# Fitting a nanobody to cytochrome b-c1 complex subunit 7

How can a binder cover nonpolar side chains while satisfying the charges and backbone groups beside them? That is the problem posed by this site on cytochrome b-c1 complex subunit 7 from Dikarya, where helices and loops place leucines and valines near acidic and basic residues.

The target sequence is: MSAPHFASFIIKRPWLYRVFEPISKWYTNAAGYRKLGLKADDLIPEESDIVLQALKRLPPKEAYDRIFRIRRAVQCSVSHQLLPREEQTKPEEDVEYLGPIIREIEAEAKERADLESLSIKKRH

The starting nanobody is: QVQLQESGGGLVQAGGSLRLSCAGSGRTDSLLIMAWFRQAPGKEREFVSSIFLLTGDTVYRDSVKGRFTIARDNAANAVYLQMNSLKPEDTAVYYCAAFDLEDMRLYWGQGTQVTVSS

Computed backbone of the complex, before any changes:
Amino acid sequence: MSAPHFASFIIKRPWLYRVFEPISKWYTNAAGYRKLGLKADDLIPEESDIVLQALKRLPPKEAYDRIFRIRRAVQCSVSHQLLPREEQTKPEEDVEYLGPIIREIEAEAKERADLESLSIKKRH
Amino acid sequence: QVQLQESGGGLVQAGGSLRLSCAGSGRTDSLLIMAWFRQAPGKEREFVSSIFLLTGDTVYRDSVKGRFTIARDNAANAVYLQMNSLKPEDTAVYYCAAFDLEDMRLYWGQGTQVTVSS
Repeated sequence: MSAPHFASFIIKRPWLYRVFEPISKWYTNAAGYRKLGLKADDLIPEESDIVLQALKRLPPKEAYDRIFRIRRAVQCSVSHQLLPREEQTKPEEDVEYLGPIIREIEAEAKERADLESLSIKKRH
Repeated sequence: QVQLQESGGGLVQAGGSLRLSCAGSGRTDSLLIMAWFRQAPGKEREFVSSIFLLTGDTVYRDSVKGRFTIARDNAANAVYLQMNSLKPEDTAVYYCAAFDLEDMRLYWGQGTQVTVSS
């Protein structure tokens, strides 16, 4: 896997255009979120039921690690400091761990809605 | 917890310039990114530019590169968007957005109208 796939991920998710287009500068480690120890998927806003459902599907270790990364990044922001370089997110660690689950849930919701639409019509 | 106020919109002739400002208030010490979006009538809201507040890294939509500049005021949790060489196609409501790490939410301003006449 390579960091360049983040731009492709953004194109498929219009809500990500609202925040994440900065991350498309993917061949340099100038991406600000990595300097705070974050992964790109950590920045997905927790504003929809689909995202909240996806978070519940995370393996326990990934869920704990995500919370730790976010809390550490808040400390960096408050103190106006970056992490030491050795603690910064490496490009190979910046994996798409939440996006695939979100897409899976969206597909399930669309399929359920299509079936429910047919059921409602037949009941009348 | 975060309130955003845009200012600086208005009417300008093609080729002219405007400077938009966005001031954040409330709990702003955990904001990660501030950004500008725009929405023309009948179109979806689209990304214009953003800046990572701690690093100063900036990104621009291709169609505005070289014409627009986003920058921050380090002391104020505020950003501005300098818009030069404006075109009628830039006509839209411009929205400021901010992403807060504390609650993982995206906050929006109410928007400011930019109208570019030929």

Residues are numbered sequentially along each chain, without an antibody numbering scheme. All structures and binding effects here are inferred by computation, and none is measured. Each round mutates the working design, meaning the best one so far.

## Round 1: I33T/T55G

What happens when CDR1 gains a threonine and CDR2 loses one? I33T/T55G is predicted to be helpful and becomes the working design.

Position 33 has no stable contact before or after. T55 rests on target G32, whereas G55 only grazes target L82. The nanobody shifts, bringing its L32, L54 and D57 against target L38, C76 and G32, respectively. Glycine may make room for this, though either mutation could be responsible.

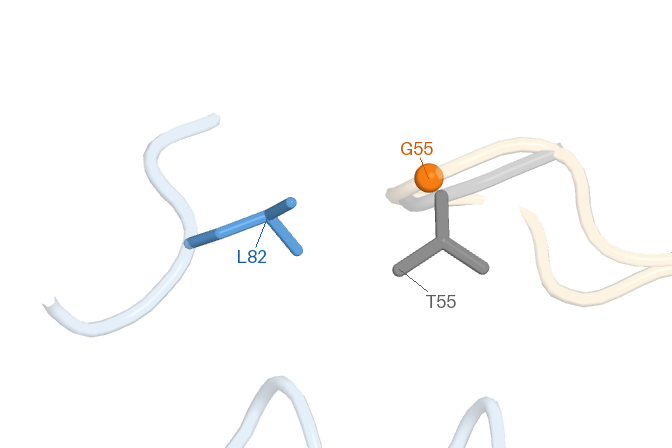
T55G near target L82, with the old binder overlaid on the new pose, the old side chain gray, the new residue orange and the target blue. The close-ups each come from a single predicted structure, whose polar contacts are dashed; the text follows the consensus of the predictions, so the two can differ.

## Round 2: S50Q/G55L

Does CDR2 have room for two larger side chains? S50Q/G55L is a much poorer predicted binder and is dropped.

Q50 brushes target V19, where S50 has no lasting contact, and L55 lies against target K35 and L82. The shifted pose adds contacts for binder L101 and L106, but binder L54 loses target L36 and C76. Bulk at 55 may displace its neighbor.

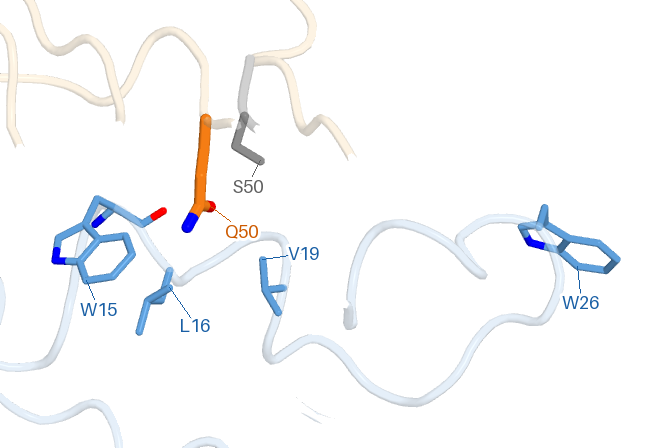
S50Q with target W15, L16, V19 and W26.

## Round 3: M104H

What does a polar ring do in place of a CDR3 methionine? M104H is predicted to be neutral, so methionine stays.

Both residues lie against target E46 and I70 and make a backbone-to-backbone hydrogen bond with E46. As the pose shifts, histidine adds a hydrogen bond to the target D42 backbone, perhaps only repaying the cost of shedding water.

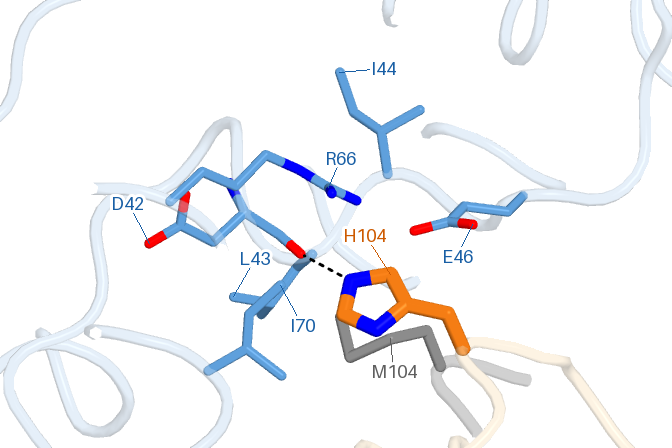
M104H among target D42, E46, R66 and I70.

## Round 4: V59I/R105P

How does an extra carbon in CDR2 combine with a proline in CDR3? V59I/R105P is predicted to be very harmful and is discarded.

Beforehand, binder V59 meets target A30, and binder R105 skims target E46 and E47. The variant cannot be placed reliably. Proline may distort the loop beside the backbone bond at 104, but its effect is not isolated.

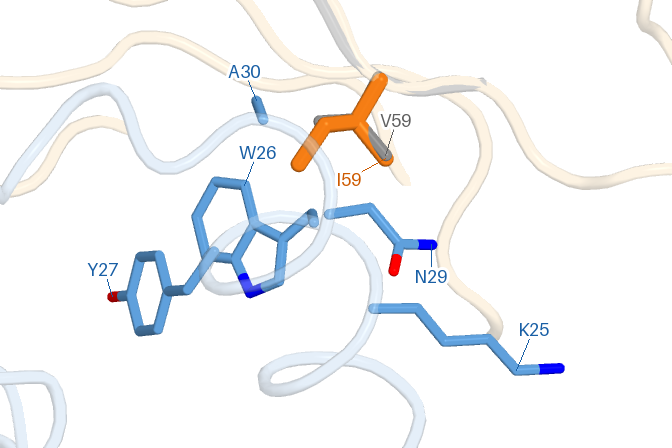
V59I overlaid on the earlier pose, near target K25, W26 and A30.

## Round 5: L31N/L54T

Can polar residues replace leucines in CDR1 and CDR2? The pair L31N/L54T is predicted to be strongly deleterious, and both leucines stay.

Binder L31 only brushes target S77, but L54 nestles among target L36, C76, H80, Q81 and L82. No dependable pose emerges for the variant. Putting a hydroxyl into that partly nonpolar pocket is a plausible cost.

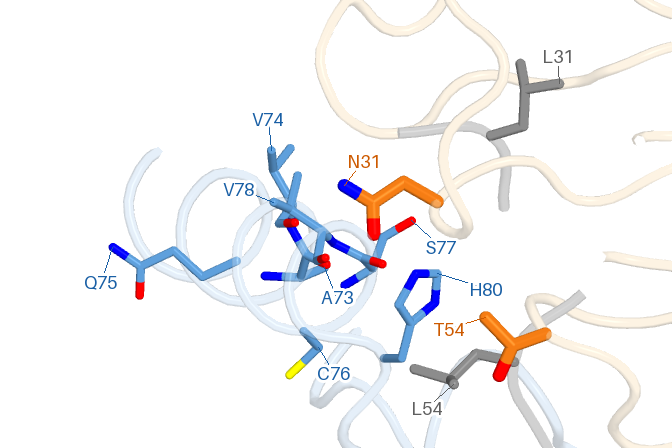
L31N/L54T overlaid on the earlier pose, with target C76, S77 and H80.

## Round 6: M104R

What if CDR3 position 104 carries a positive charge? M104R gives a better predicted binder, which becomes the working design.

Arginine keeps methionine's backbone bond to target E46 and its packing against E46 and I70, and adds a salt bridge to E46. That pairing apparently outweighs repulsion from nearby target R66. This would also explain why histidine, which is mostly uncharged, brings no gain.

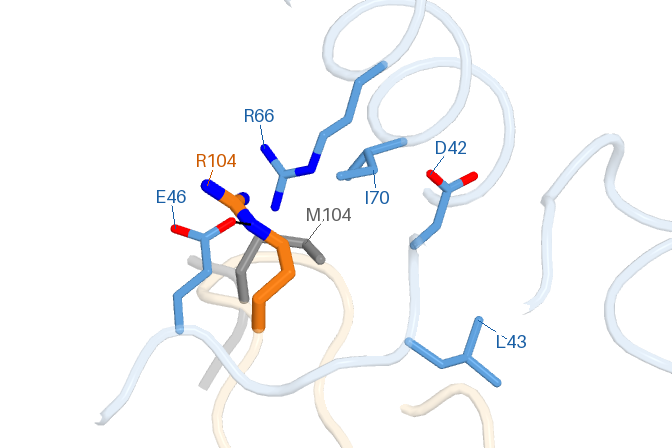
M104R beside target E46, R66 and I70.

## Round 7: L54W/R105W

How do tryptophans fare in CDR2 and CDR3? Together, L54W/R105W is predicted to be highly harmful, and neither is kept.

W54 stays in the pocket, trading target C76 for S77, while W105 touches target E46 as well as arginine's partner E47. However, the pose moves, separating binder L32 from target L38 and binder D57 from target G32. The rings may fit only at the expense of other contacts.

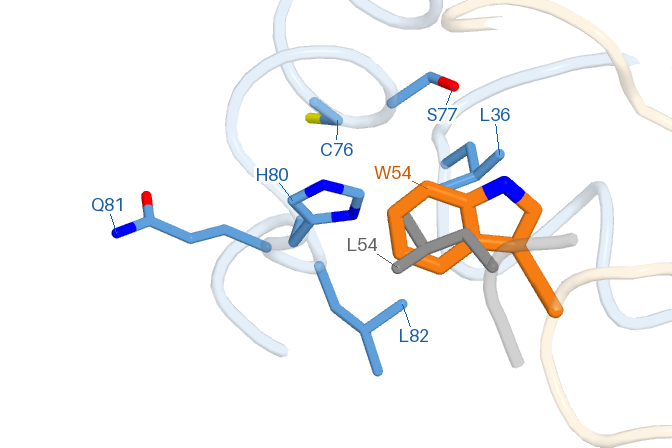
L54W among target L36, C76, S77, H80, Q81 and L82.

## Round 8: S50N/L54V

What follows when CDR2 takes an asparagine at 50 and a valine at 54? S50N/L54V is predicted to be beneficial, and both mutations carry forward.

Position 50 still has no regular partner. V54 gives up target C76 but holds the rest of the pocket. In the adjusted pose, binder L31 gains a backbone hydrogen bond to target S77, while binder E44 loses its salt bridge to target R18 and binder F47 and V59 leave target W26. A compact valine may let CDR1 settle, but these mixed changes do not clearly explain the gain.

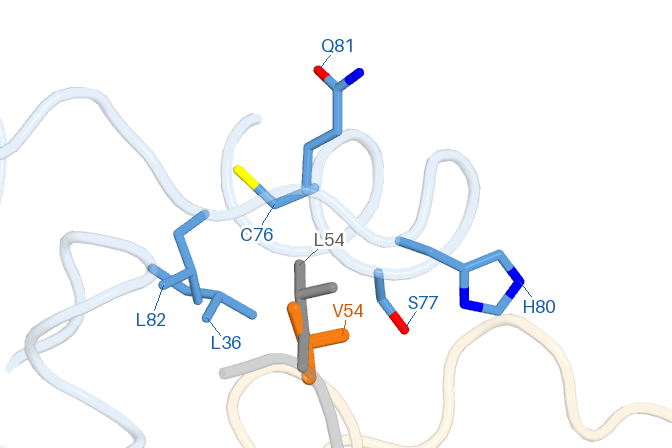
L54V with target L36, C76, S77, H80, Q81 and L82.

## Round 9: L31T/V54Y

Does a CDR1 threonine go with a CDR2 tyrosine? With L31T/V54Y, the nanobody is a far poorer predicted binder, so the working design stands.

T31 loses the bond to target S77, and Y54 retains only a glancing contact with target L36 from valine's pocket. The shift also pulls binder L32 off target L38. The ring may be too bulky to seat there.

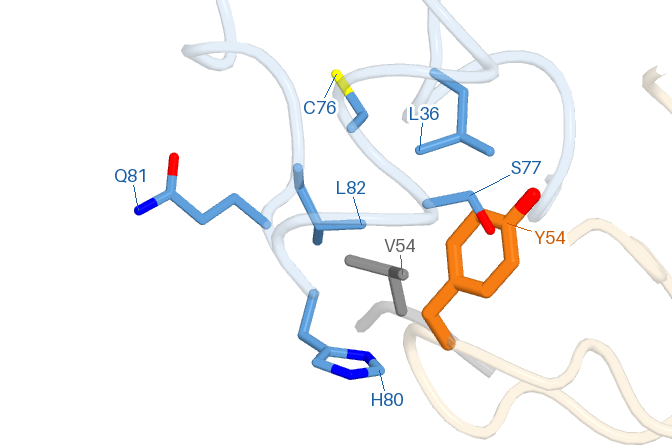
V54Y shown with target L36, H80, Q81 and L82.

## Round 10: D57E

Does it matter if a CDR2 acid grows by one carbon? D57E is predicted to be harmless but offers no gain, so aspartate remains.

Both acids touch target G32 and form a salt bridge with target K35. In a shifted pose, glutamate gains a hydrogen bond to the G32 backbone and loses packing against K35, apparently an even trade.

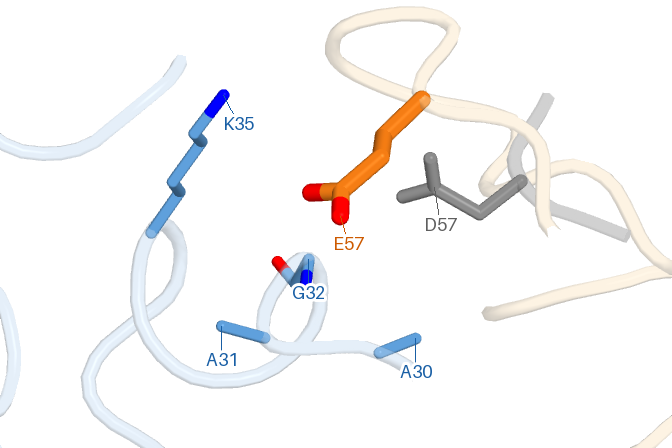
D57E near target G32 and K35.

## Round 11: D29F

Can an aromatic ring stand in for a CDR1 acid? On its own, D29F is predicted to be severely deleterious and is rejected.

Binder D29 makes a backbone hydrogen bond to target S77 and leans on target V78. With phenylalanine, the pose is uncertain. A small polar residue may suit this helix end better than a large ring.

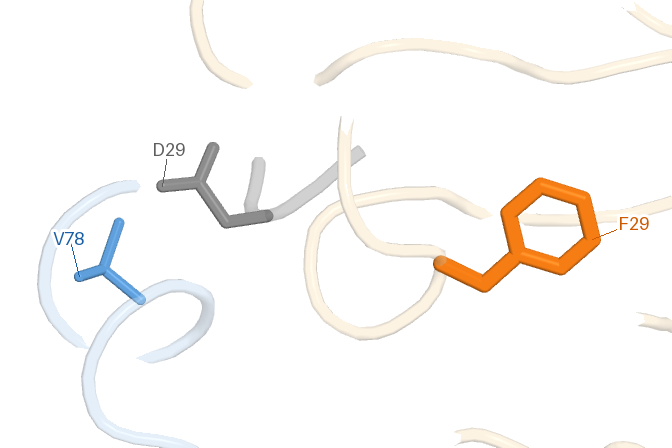
D29F overlaid on the earlier pose, beside target V78.

## Round 12: F52N/V54M

What if CDR2 swaps a ring for an amide and lengthens position 54? F52N/V54M makes a much poorer predicted binder and is set aside.

Binder F52 presses against target G32 and Y33, which N52 hardly reaches. M54 keeps valine's partners and adds target S77. As the pose moves, binder L31 loses its bond to S77, binder L32 leaves target L38, and binder D57 trades packing for a hydrogen bond at target G32. Losing the ring probably contributes, though methionine may too.

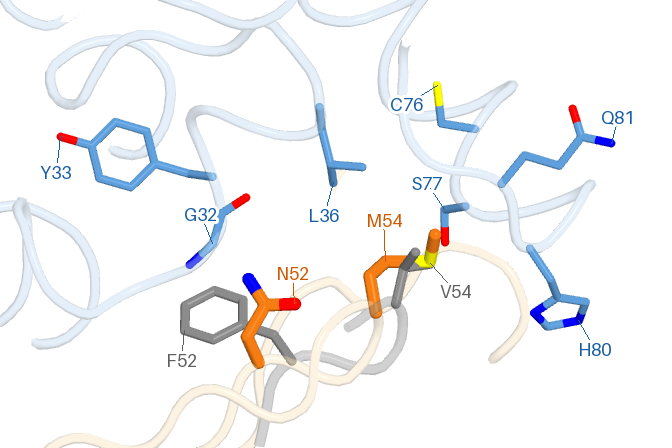
F52N/V54M with target G32, Y33, L36, S77 and H80.

## Round 13: S30Y/F99V

How does adding a ring in CDR1 balance removing one in CDR3? The exchange S30Y/F99V is predicted to be harmful and is not adopted.

S30 skims target V74 and S77, whereas Y30 sits against target V74 and V78 in an altered pose. V99, however, loses phenylalanine's hold on target L43 and P45, which seems to matter more.

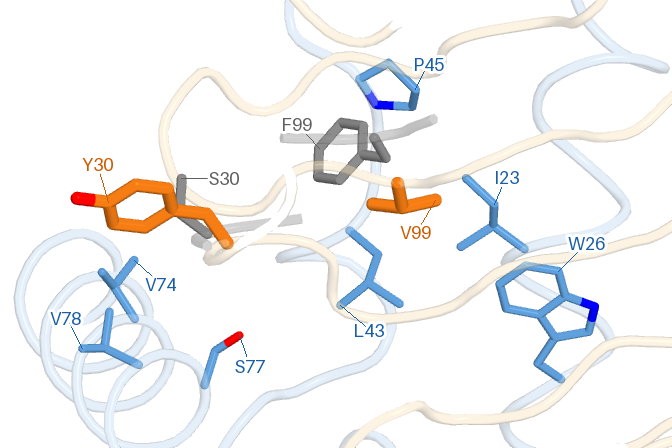
S30Y/F99V with target L43, P45, V74 and V78.

## Round 14: F99W/E102Y

What does more aromatic surface do for CDR3? F99W/E102Y is a poorer predicted binder, leaving the working design unchanged.

The pose shifts, and W99 keeps target L43 and hydrogen-bonds to its backbone but loses target P45. Binder position 102 only grazes target V74 either way. Phenylalanine may match this patch best, although neither replacement is tested alone.

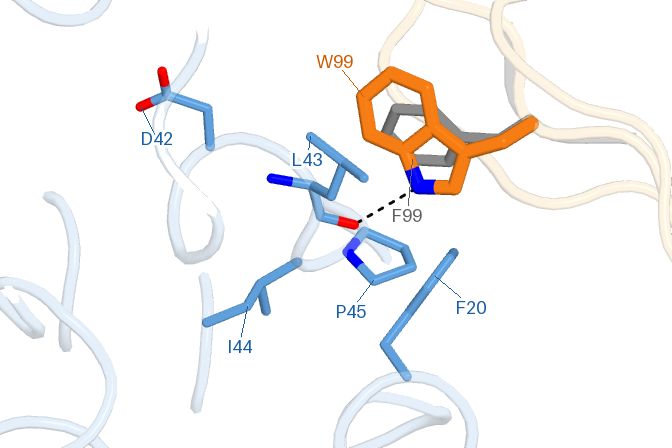
F99W near target D42, L43 and P45.

## Round 15: L101R

How does arginine do at CDR3 position 101? L101R is predicted to be very harmful, so leucine stays.

Binder L101 covers target A73 and V74, and the variant has no trustworthy pose. This nonpolar helix surface probably cannot compensate for burying a charge.

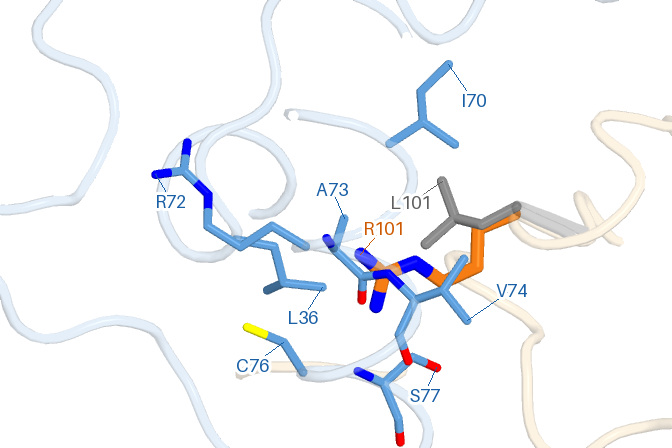
L101R overlaid on the earlier pose, with target I70, R72, A73 and V74.

## The design with I33T/S50N/L54V/T55G/M104R

The best design combines rounds 1, 6 and 8. It is a far better predicted binder than the start, with a confidently modelled interface in which binder T33 now meets target F20.

Its sequence is: QVQLQESGGGLVQAGGSLRLSCAGSGRTDSLLTMAWFRQAPGKEREFVSNIFLVGGDTVYRDSVKGRFTIARDNAANAVYLQMNSLKPEDTAVYYCAAFDLEDRRLYWGQGTQVTVSS

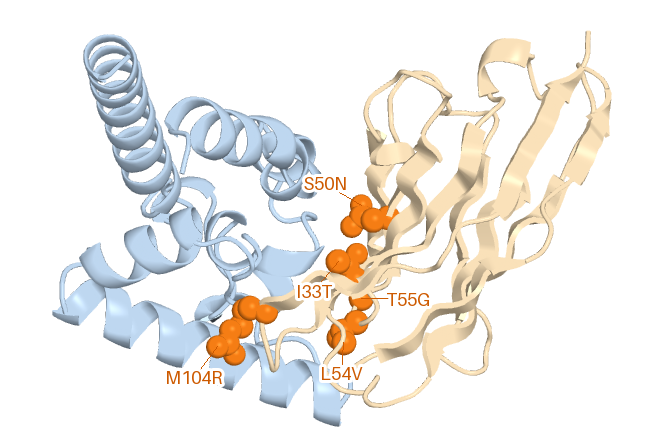
The whole final complex, with the target pale blue, the binder pale orange and the side chains that differ from the start as orange spheres.

## What this target wants

In CDR3, the predictions favor leucine at 101 on target A73 and V74, phenylalanine at 99 on target L43 and P45, and arginine at 104, which engages target E46 through both backbone and charge.

In CDR2, they favor phenylalanine at 52 against target G32 and Y33, a compact aliphatic residue at 54 by target L36 and L82, glycine at 55, and either acid at 57 facing target K35. In CDR1, they favor keeping D29 and L31, with their backbone bonds to target S77, and L32 against target L38 and L43.

The clearest things to avoid are phenylalanine at 29 and arginine at 101. Paired mutations argue less directly against large or polar residues at 54, bulk at 55, proline at 105 and removing the rings at 52 or 99. A new local contact is often outweighed when the nanobody shifts and loses others.